A tyrosine in a loop flanks the beta strands that form our binding site on the iron-only hydrogenase system regulator from Bacillota. Facing it is a helical, 78-residue minibinder. All structures and outcomes here are computed, with no experiment behind them.

Target: MEKDTAKEAAKEATKLAVIAIVVECEESVRELNELLHGWSNYIIGRMGIPHRERNVSLISIAMDAPADVISALSGNLGRINGVSAKVAYSKMPQQPVR

Starting binder: SGPVRRFLDMFRRIAIRRVGGEPKYARKVREAIAAANRRLDRLEAAGEPTIEQIKDLIVAAFERLQEIELEWLDELNS

Structure prediction before any mutation:
Amino acid sequence: MEKDTAKEAAKEATKLAVIAIVVECEESVRELNELLHGWSNYIIGRMGIPHRERNVSLISIAMDAPADVISALSGNLGRINGVSAKVAYSKMPQQPVR
Amino acid sequence: SGPVRRFLDMFRRIAIRRVGGEPKYARKVREAIAAANRRLDRLEAAGEPTIEQIKDLIVAAFERLQEIELEWLDELNS
Repeated sequence: MEKDTAKEAAKEATKLAVIAIVVECEESVRELNELLHGWSNYIIGRMGIPHRERNVSLISIAMDAPADVISALSGNLGRINGVSAKVAYSKMPQQPVR
Repeated sequence: SGPVRRFLDMFRRIAIRRVGGEPKYARKVREAIAAANRRLDRLEAAGEPTIEQIKDLIVAAFERLQEIELEWLDELNS
């Protein structure tokens, strides 16, 4: 009987992802921060680069979360004016039977 | 330059852990992060990198790390 611990994928169903967030509108920073605060339990690291010319900045976050949680955050980021986000995460084949 | 390099180093450490520290794959991870750092060096030498350039660099590095992890997982399951 092989150990199933190597397959924590069934237990967790989580992925490592990066979300690169470009903010072009300073007024949206508060809404963005409130949104990210709601996902803080999934965020394992973040970085910010202020680019004060034209108030463009980059916020990059690393997440360890289920795929649907990552998708939900990405969708909500896309609704914020002046915010654009690119998500990169593992596209592991999913075996639905189990 | 400091924040980006620290973020890449975080990726390096996590990616090595996710492949169980296996030497072949840890080497591939270190090479991927080294390549990202060299790209950052070139951008900085040419002037101040744009936000889009930094974004593309971070995303490309992460995508490469995921390819390495998938290779490791495939070998582990073979």

Each trial mutates the reference, meaning the best binder so far. Only mutations from an improved variant carry forward.

## Trial 1: V59A

Problem: Binder V59, in helix 3, rests against target K86. Any binding benefit from V59A?

Solution: None; it is a predicted liability. No reliable pose emerges, perhaps because alanine is too short to reach the lysine's hydrocarbon stem.

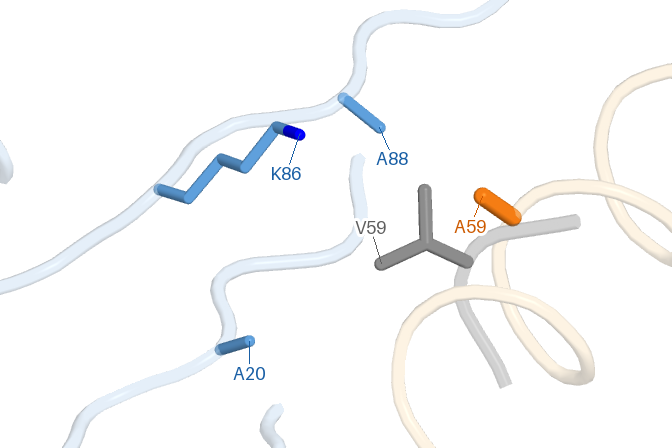
V59A, with the old side chain gray, the new one orange, and target A20, K86 and A88 blue. The close-ups each come from a single predicted structure, whose polar contacts are dashed; some don't hold up in repeat predictions, and the text doesn't count them.

## Trial 2: K55A/E63Y/L70E

Problem: Along helix 3, K55 meets target A20, E63 grazes target A88, and L70 contacts target M92. Is K55A/E63Y/L70E binding stronger or weaker?

Solution: Stronger, as modelled, making this the reference. Y63 settles against target A88, while A55 and E70 make only glancing contacts. The ring may add useful packing, but no mutation is isolated.

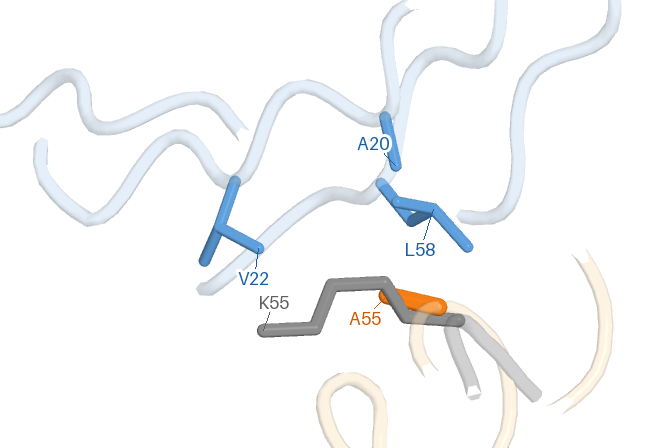
K55A beside target A20, V22 and L58.

## Trial 3: V4M

Problem: V4, in helix 1, leans on target I49. What happens to binding with V4M?

Solution: Predicted binding deteriorates, and the pose is uncertain. Long, flexible methionine may fit less neatly than compact valine.

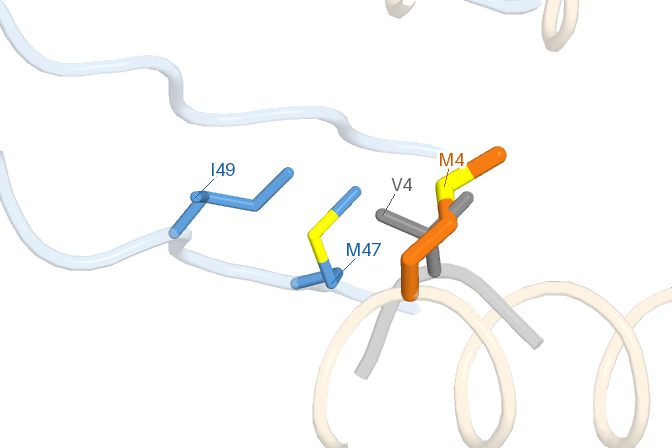
V4M beside target M47 and I49.

## Trial 4: I58V

Problem: I58, in helix 3, brushes target V18, M47, L58 and S60. Does I58V gain or lose affinity?

Solution: It loses predicted affinity. Valine no longer reaches target L58, suggesting that even light packing matters here.

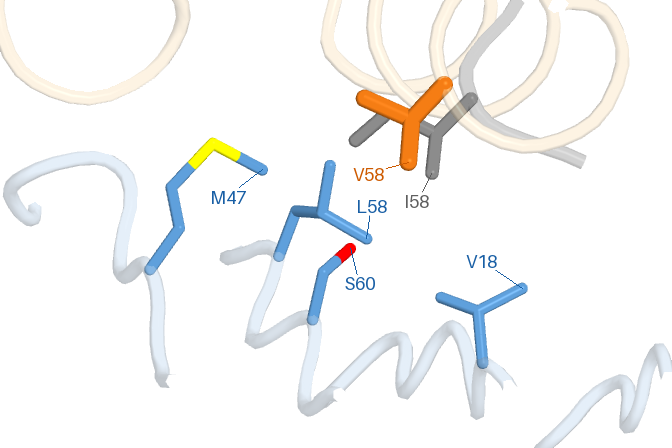
I58V among target V18, M47, L58 and S60.

## Trial 5: I58K

Problem: I58 skims that same mostly nonpolar patch. Any benefit from I58K?

Solution: None; the predicted penalty is large. There is no dependable pose, plausibly because burying an unpartnered charge is costly.

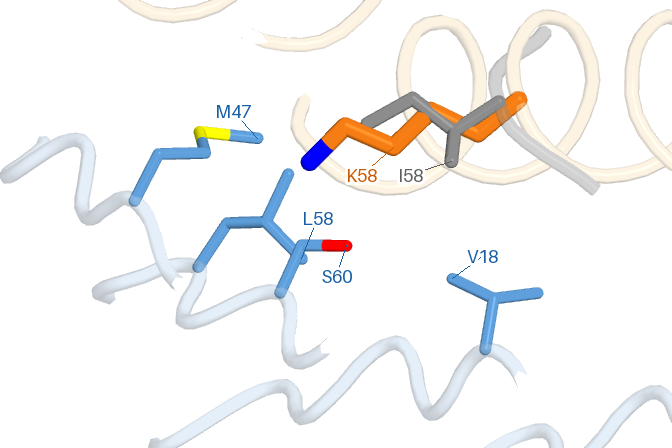
I58K laid onto the reference's pose, with target V18, M47, L58 and S60.

## Trial 6: E48N

Problem: E48, in a binder loop, grazes target H51. Does E48N make binding stronger or weaker?

Solution: Neither; predictions are about equal. Asparagine makes no lasting contact, so the original touch probably contributes little.

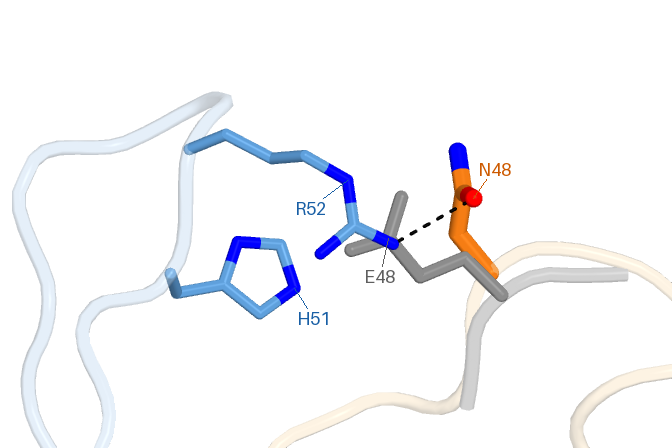
E48N near target H51 and R52.

## Trial 7: M10G

Problem: M10, in helix 1, lies over target G45. What happens with M10G?

Solution: Predicted binding deteriorates sharply, with no trustworthy pose. Methionine probably fills the space above the target's glycine; another glycine would leave it empty and could loosen the helix.

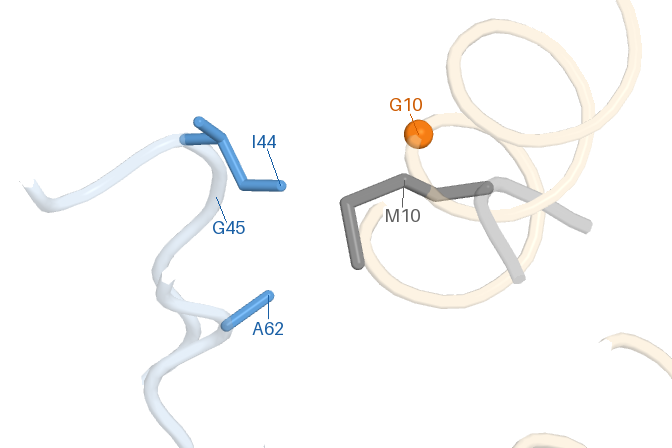
M10G beside target I44, G45 and A62.

## Trial 8: F62G

Problem: F62, in helix 3, presses on target L16, A17, V18, A88 and Y89. Does F62G gain or lose affinity?

Solution: It gains greatly in predicted affinity and becomes the reference. Glycine only skims target V18 and A88, but binder F11 and I14 now reach target L16, and binder R18 hydrogen-bonds to the target's T14 backbone. Although some packing on target I49 and H51 goes, removing the ring apparently lets helix 1 seat better.

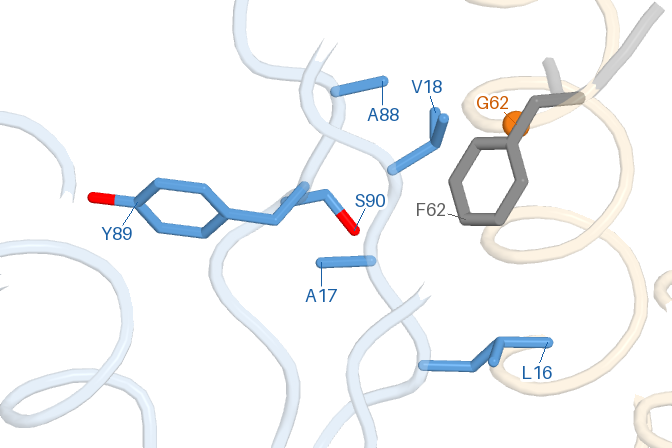
F62G facing target L16, V18, A88 and Y89.

## Trial 9: D56L

Problem: D56, in helix 3, forms a salt bridge with target K86. Any benefit from D56L?

Solution: None; it is a computed liability. Leucine contacts the lysine without pairing with its charge, and binder Y63 loses a hydrogen bond to the target's V87 backbone. This spot probably prefers a polar side chain.

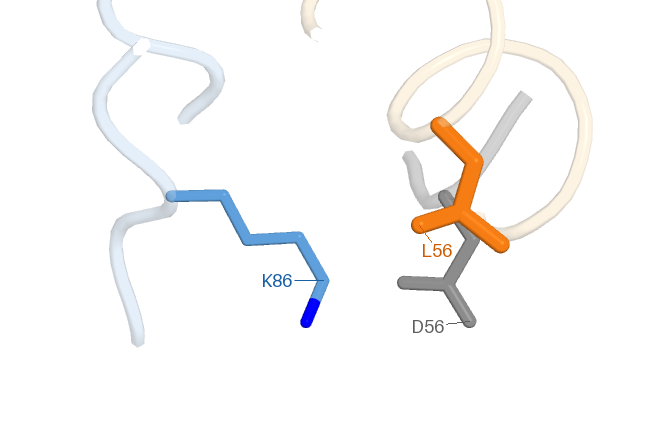
D56L beside target K86.

## Trial 10: I14F/A15I/I51F

Problem: In helix 1, I14 contacts target L16 and I44, and A15 grazes that leucine. In helix 3, I51 nestles among target V22, I49, R52 and V56 through L58. Is I14F/A15I/I51F stronger or weaker?

Solution: Much weaker, by prediction. All the larger residues make contact, but F51 loses target V22, and binder R18 loses its backbone hydrogen bond. Added bulk may disturb the seating, though blame cannot be apportioned.

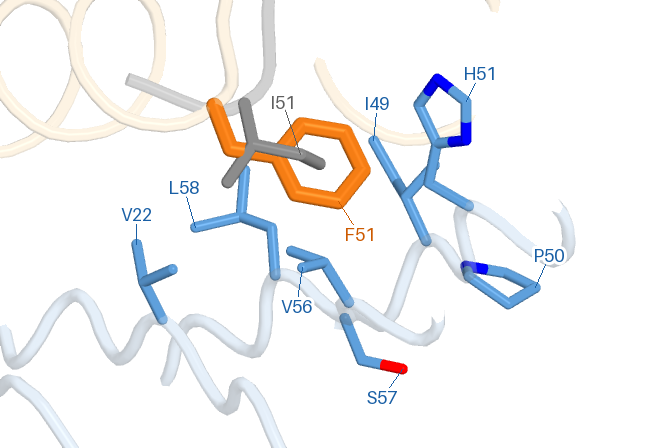
I51F among target V22, I49, H51 and L58.

## Trial 11: M10L/P49W/I58W

Problem: Binder M10 covers target G45, the backbone of binder loop residue P49 hydrogen-bonds to target R52, and binder I58 meets target V18. What happens with M10L/P49W/I58W?

Solution: Modelled binding deteriorates badly, leaving no convincing pose. The tryptophans may crowd the interface, but any of these mutations could be responsible.

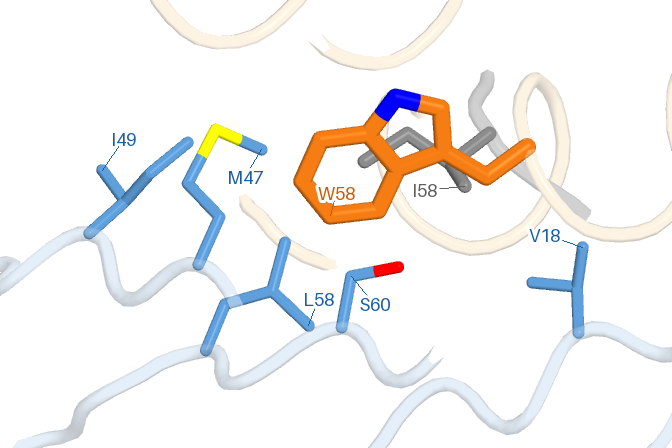
I58W among target V18, M47, L58 and S60.

## Trial 12: E48Q

Problem: Binder E48 now forms a salt bridge with target R52. Does E48Q gain or lose affinity?

Solution: Neither; predicted affinity is conserved. Glutamine holds no steady contact, so this loop's bridge appears dispensable.

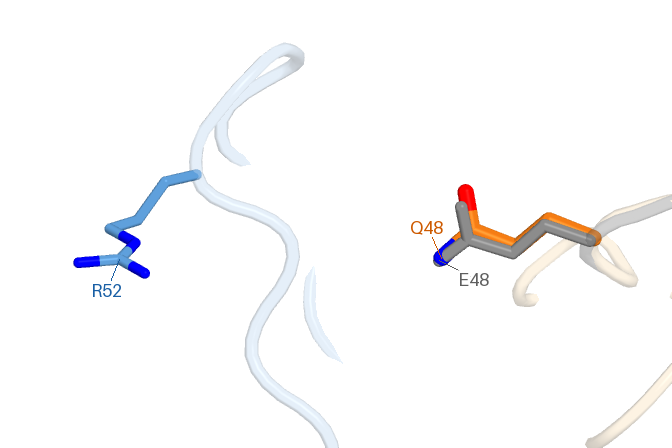
E48Q near target R52.

## Trial 13: F7Q/A15V/Q66Y

Problem: In helix 1, F7 spans target V18, R46, M47 and S60 through A62, while A15 brushes target L16. In helix 3, Q66 hydrogen-bonds to the target backbone at L16 and A88 through S90. Any benefit from F7Q/A15V/Q66Y?

Solution: None; it is a major predicted liability. The pose shifts. Q7 hydrogen-bonds to target M47 and S60, V15 stays marginal, and Y66 packs without the backbone bonds. Losing those bonds or the F7 ring could each hurt.

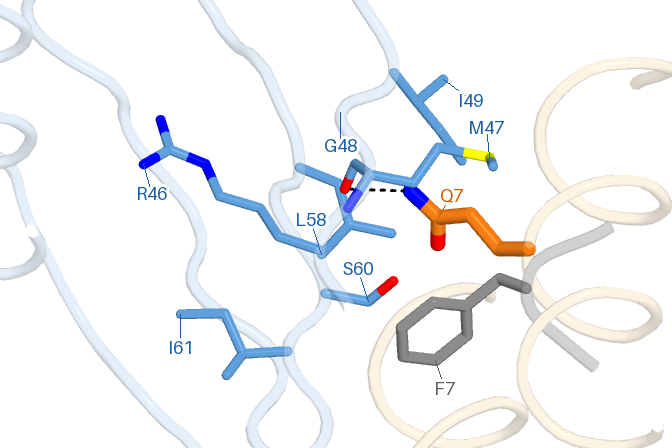
F7Q beside target R46, M47, I49 and S60.

## Trial 14: G62E

Problem: Binder G62 lightly touches target V18 and A88. Is G62E binding stronger or weaker?

Solution: Far weaker in the prediction, with no settled pose. Glutamate probably forces bulk and charge into a tight, nonpolar space.

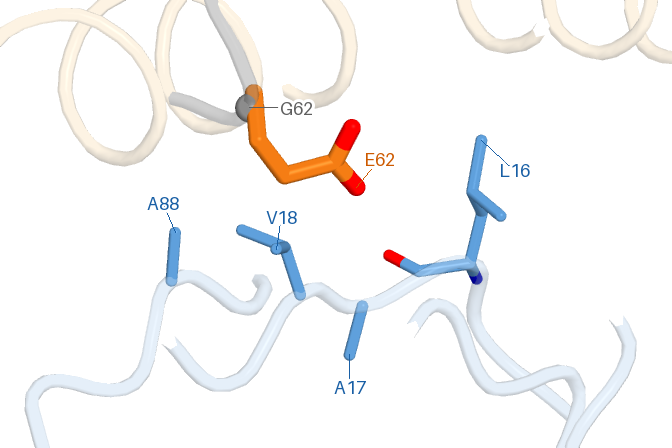
G62E facing target L16, A17, V18 and A88.

## Trial 15: F11L

Problem: F11, in helix 1, contacts target L16, V18 and A62. What happens with F11L?

Solution: Predicted binding improves, giving a new reference. Leucine keeps only target V18, while binder V4 gains target M47 and binder Y63 gains target Y89. A smaller hydrophobic residue may let the rest fit better.

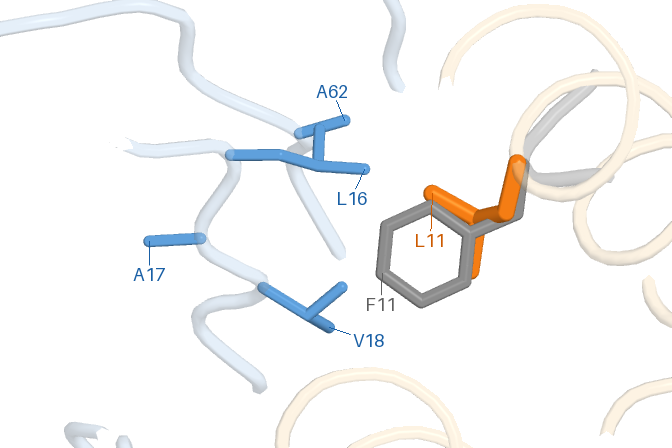
F11L beside target L16, V18 and A62.

## Trial 16: E48F/D56N/D74E

Problem: Binder D56 pairs with target K86; binder E48 and D74, the latter late in helix 3, currently lack steady partners. Does E48F/D56N/D74E gain or lose affinity?

Solution: Neither; computed affinity holds. F48 leans on target R52, N56 grazes target K86, and E74 stays free. Polar asparagine may be adequate at 56, or the effects may cancel.

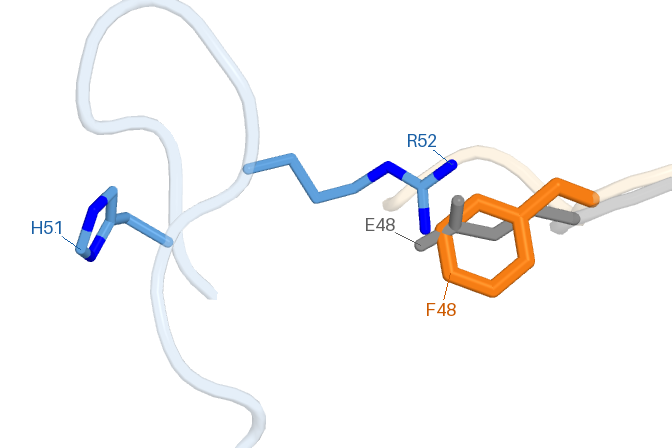
E48F near target H51 and R52.

## Trial 17: I51W

Problem: Binder I51 sits among target V22, I49, V56, S57 and L58. Any benefit from I51W?

Solution: None; predicted binding falls. Tryptophan keeps those partners and hydrogen-bonds to the target's V56 backbone, but binder F7 loses target A62 and binder I54 loses target I49. Its bulk may disrupt packing elsewhere.

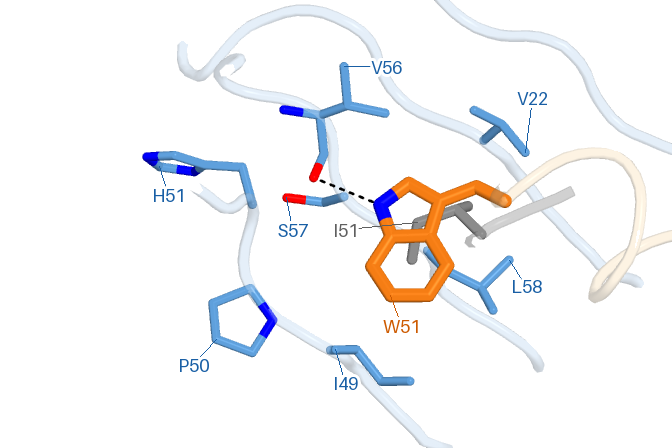
I51W among target V22, I49, V56 and L58.

## Trial 18: G62F

Problem: Binder G62 now just brushes target V18. Is G62F binding stronger or weaker?

Solution: Much weaker, as modelled. The ring makes broad contact, but the pose shifts and binder R18 loses target T14 and K15. Phenylalanine seems to act as a wedge.

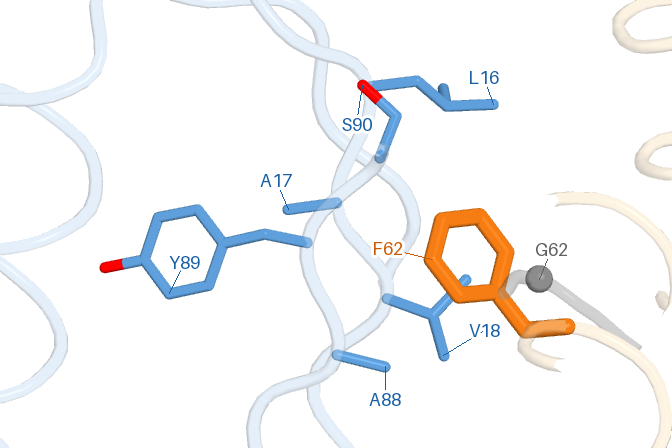
G62F facing target L16, V18, A88 and Y89.

## What this target wants

The best design carries F11L/K55A/F62G/E63Y/L70E and is predicted to bind far better than the start.

Final binder: SGPVRRFLDMLRRIAIRRVGGEPKYARKVREAIAAANRRLDRLEAAGEPTIEQIADLIVAAGYRLQEIEEEWLDELNS

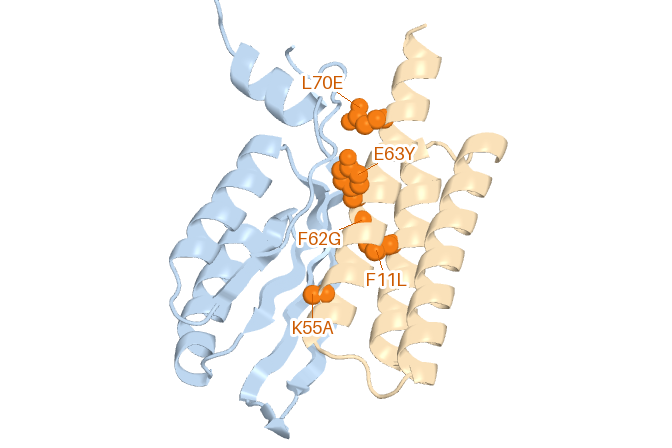
The final complex, target pale blue and binder pale orange, with side chains that differ from the start as orange spheres.

The predictions favor a closely seated hydrophobic face against the target's strands. Binder helix 1 supplies aromatic F7, long M10, and aliphatic V4, L11 and I14. Helix 3 supplies branched I51, I54, I58 and V59, plus aromatic Y63. At binder position 62, glycine far outperforms phenylalanine and glutamate.

Polar contacts border this face. Binder R18 and Q66 hydrogen-bond to the target backbone, binder E52 and D56 pair with target K86, and binder E70 pairs with target K15. Binder position 48 appears tolerant.

Within the binder, the predictions disfavor bulk at 62, enlarging 4 or 51, trimming 10, 58 or 59, lysine at 58, and leucine at 56. They favor side chains that let the whole face fit, even when those residues touch less themselves.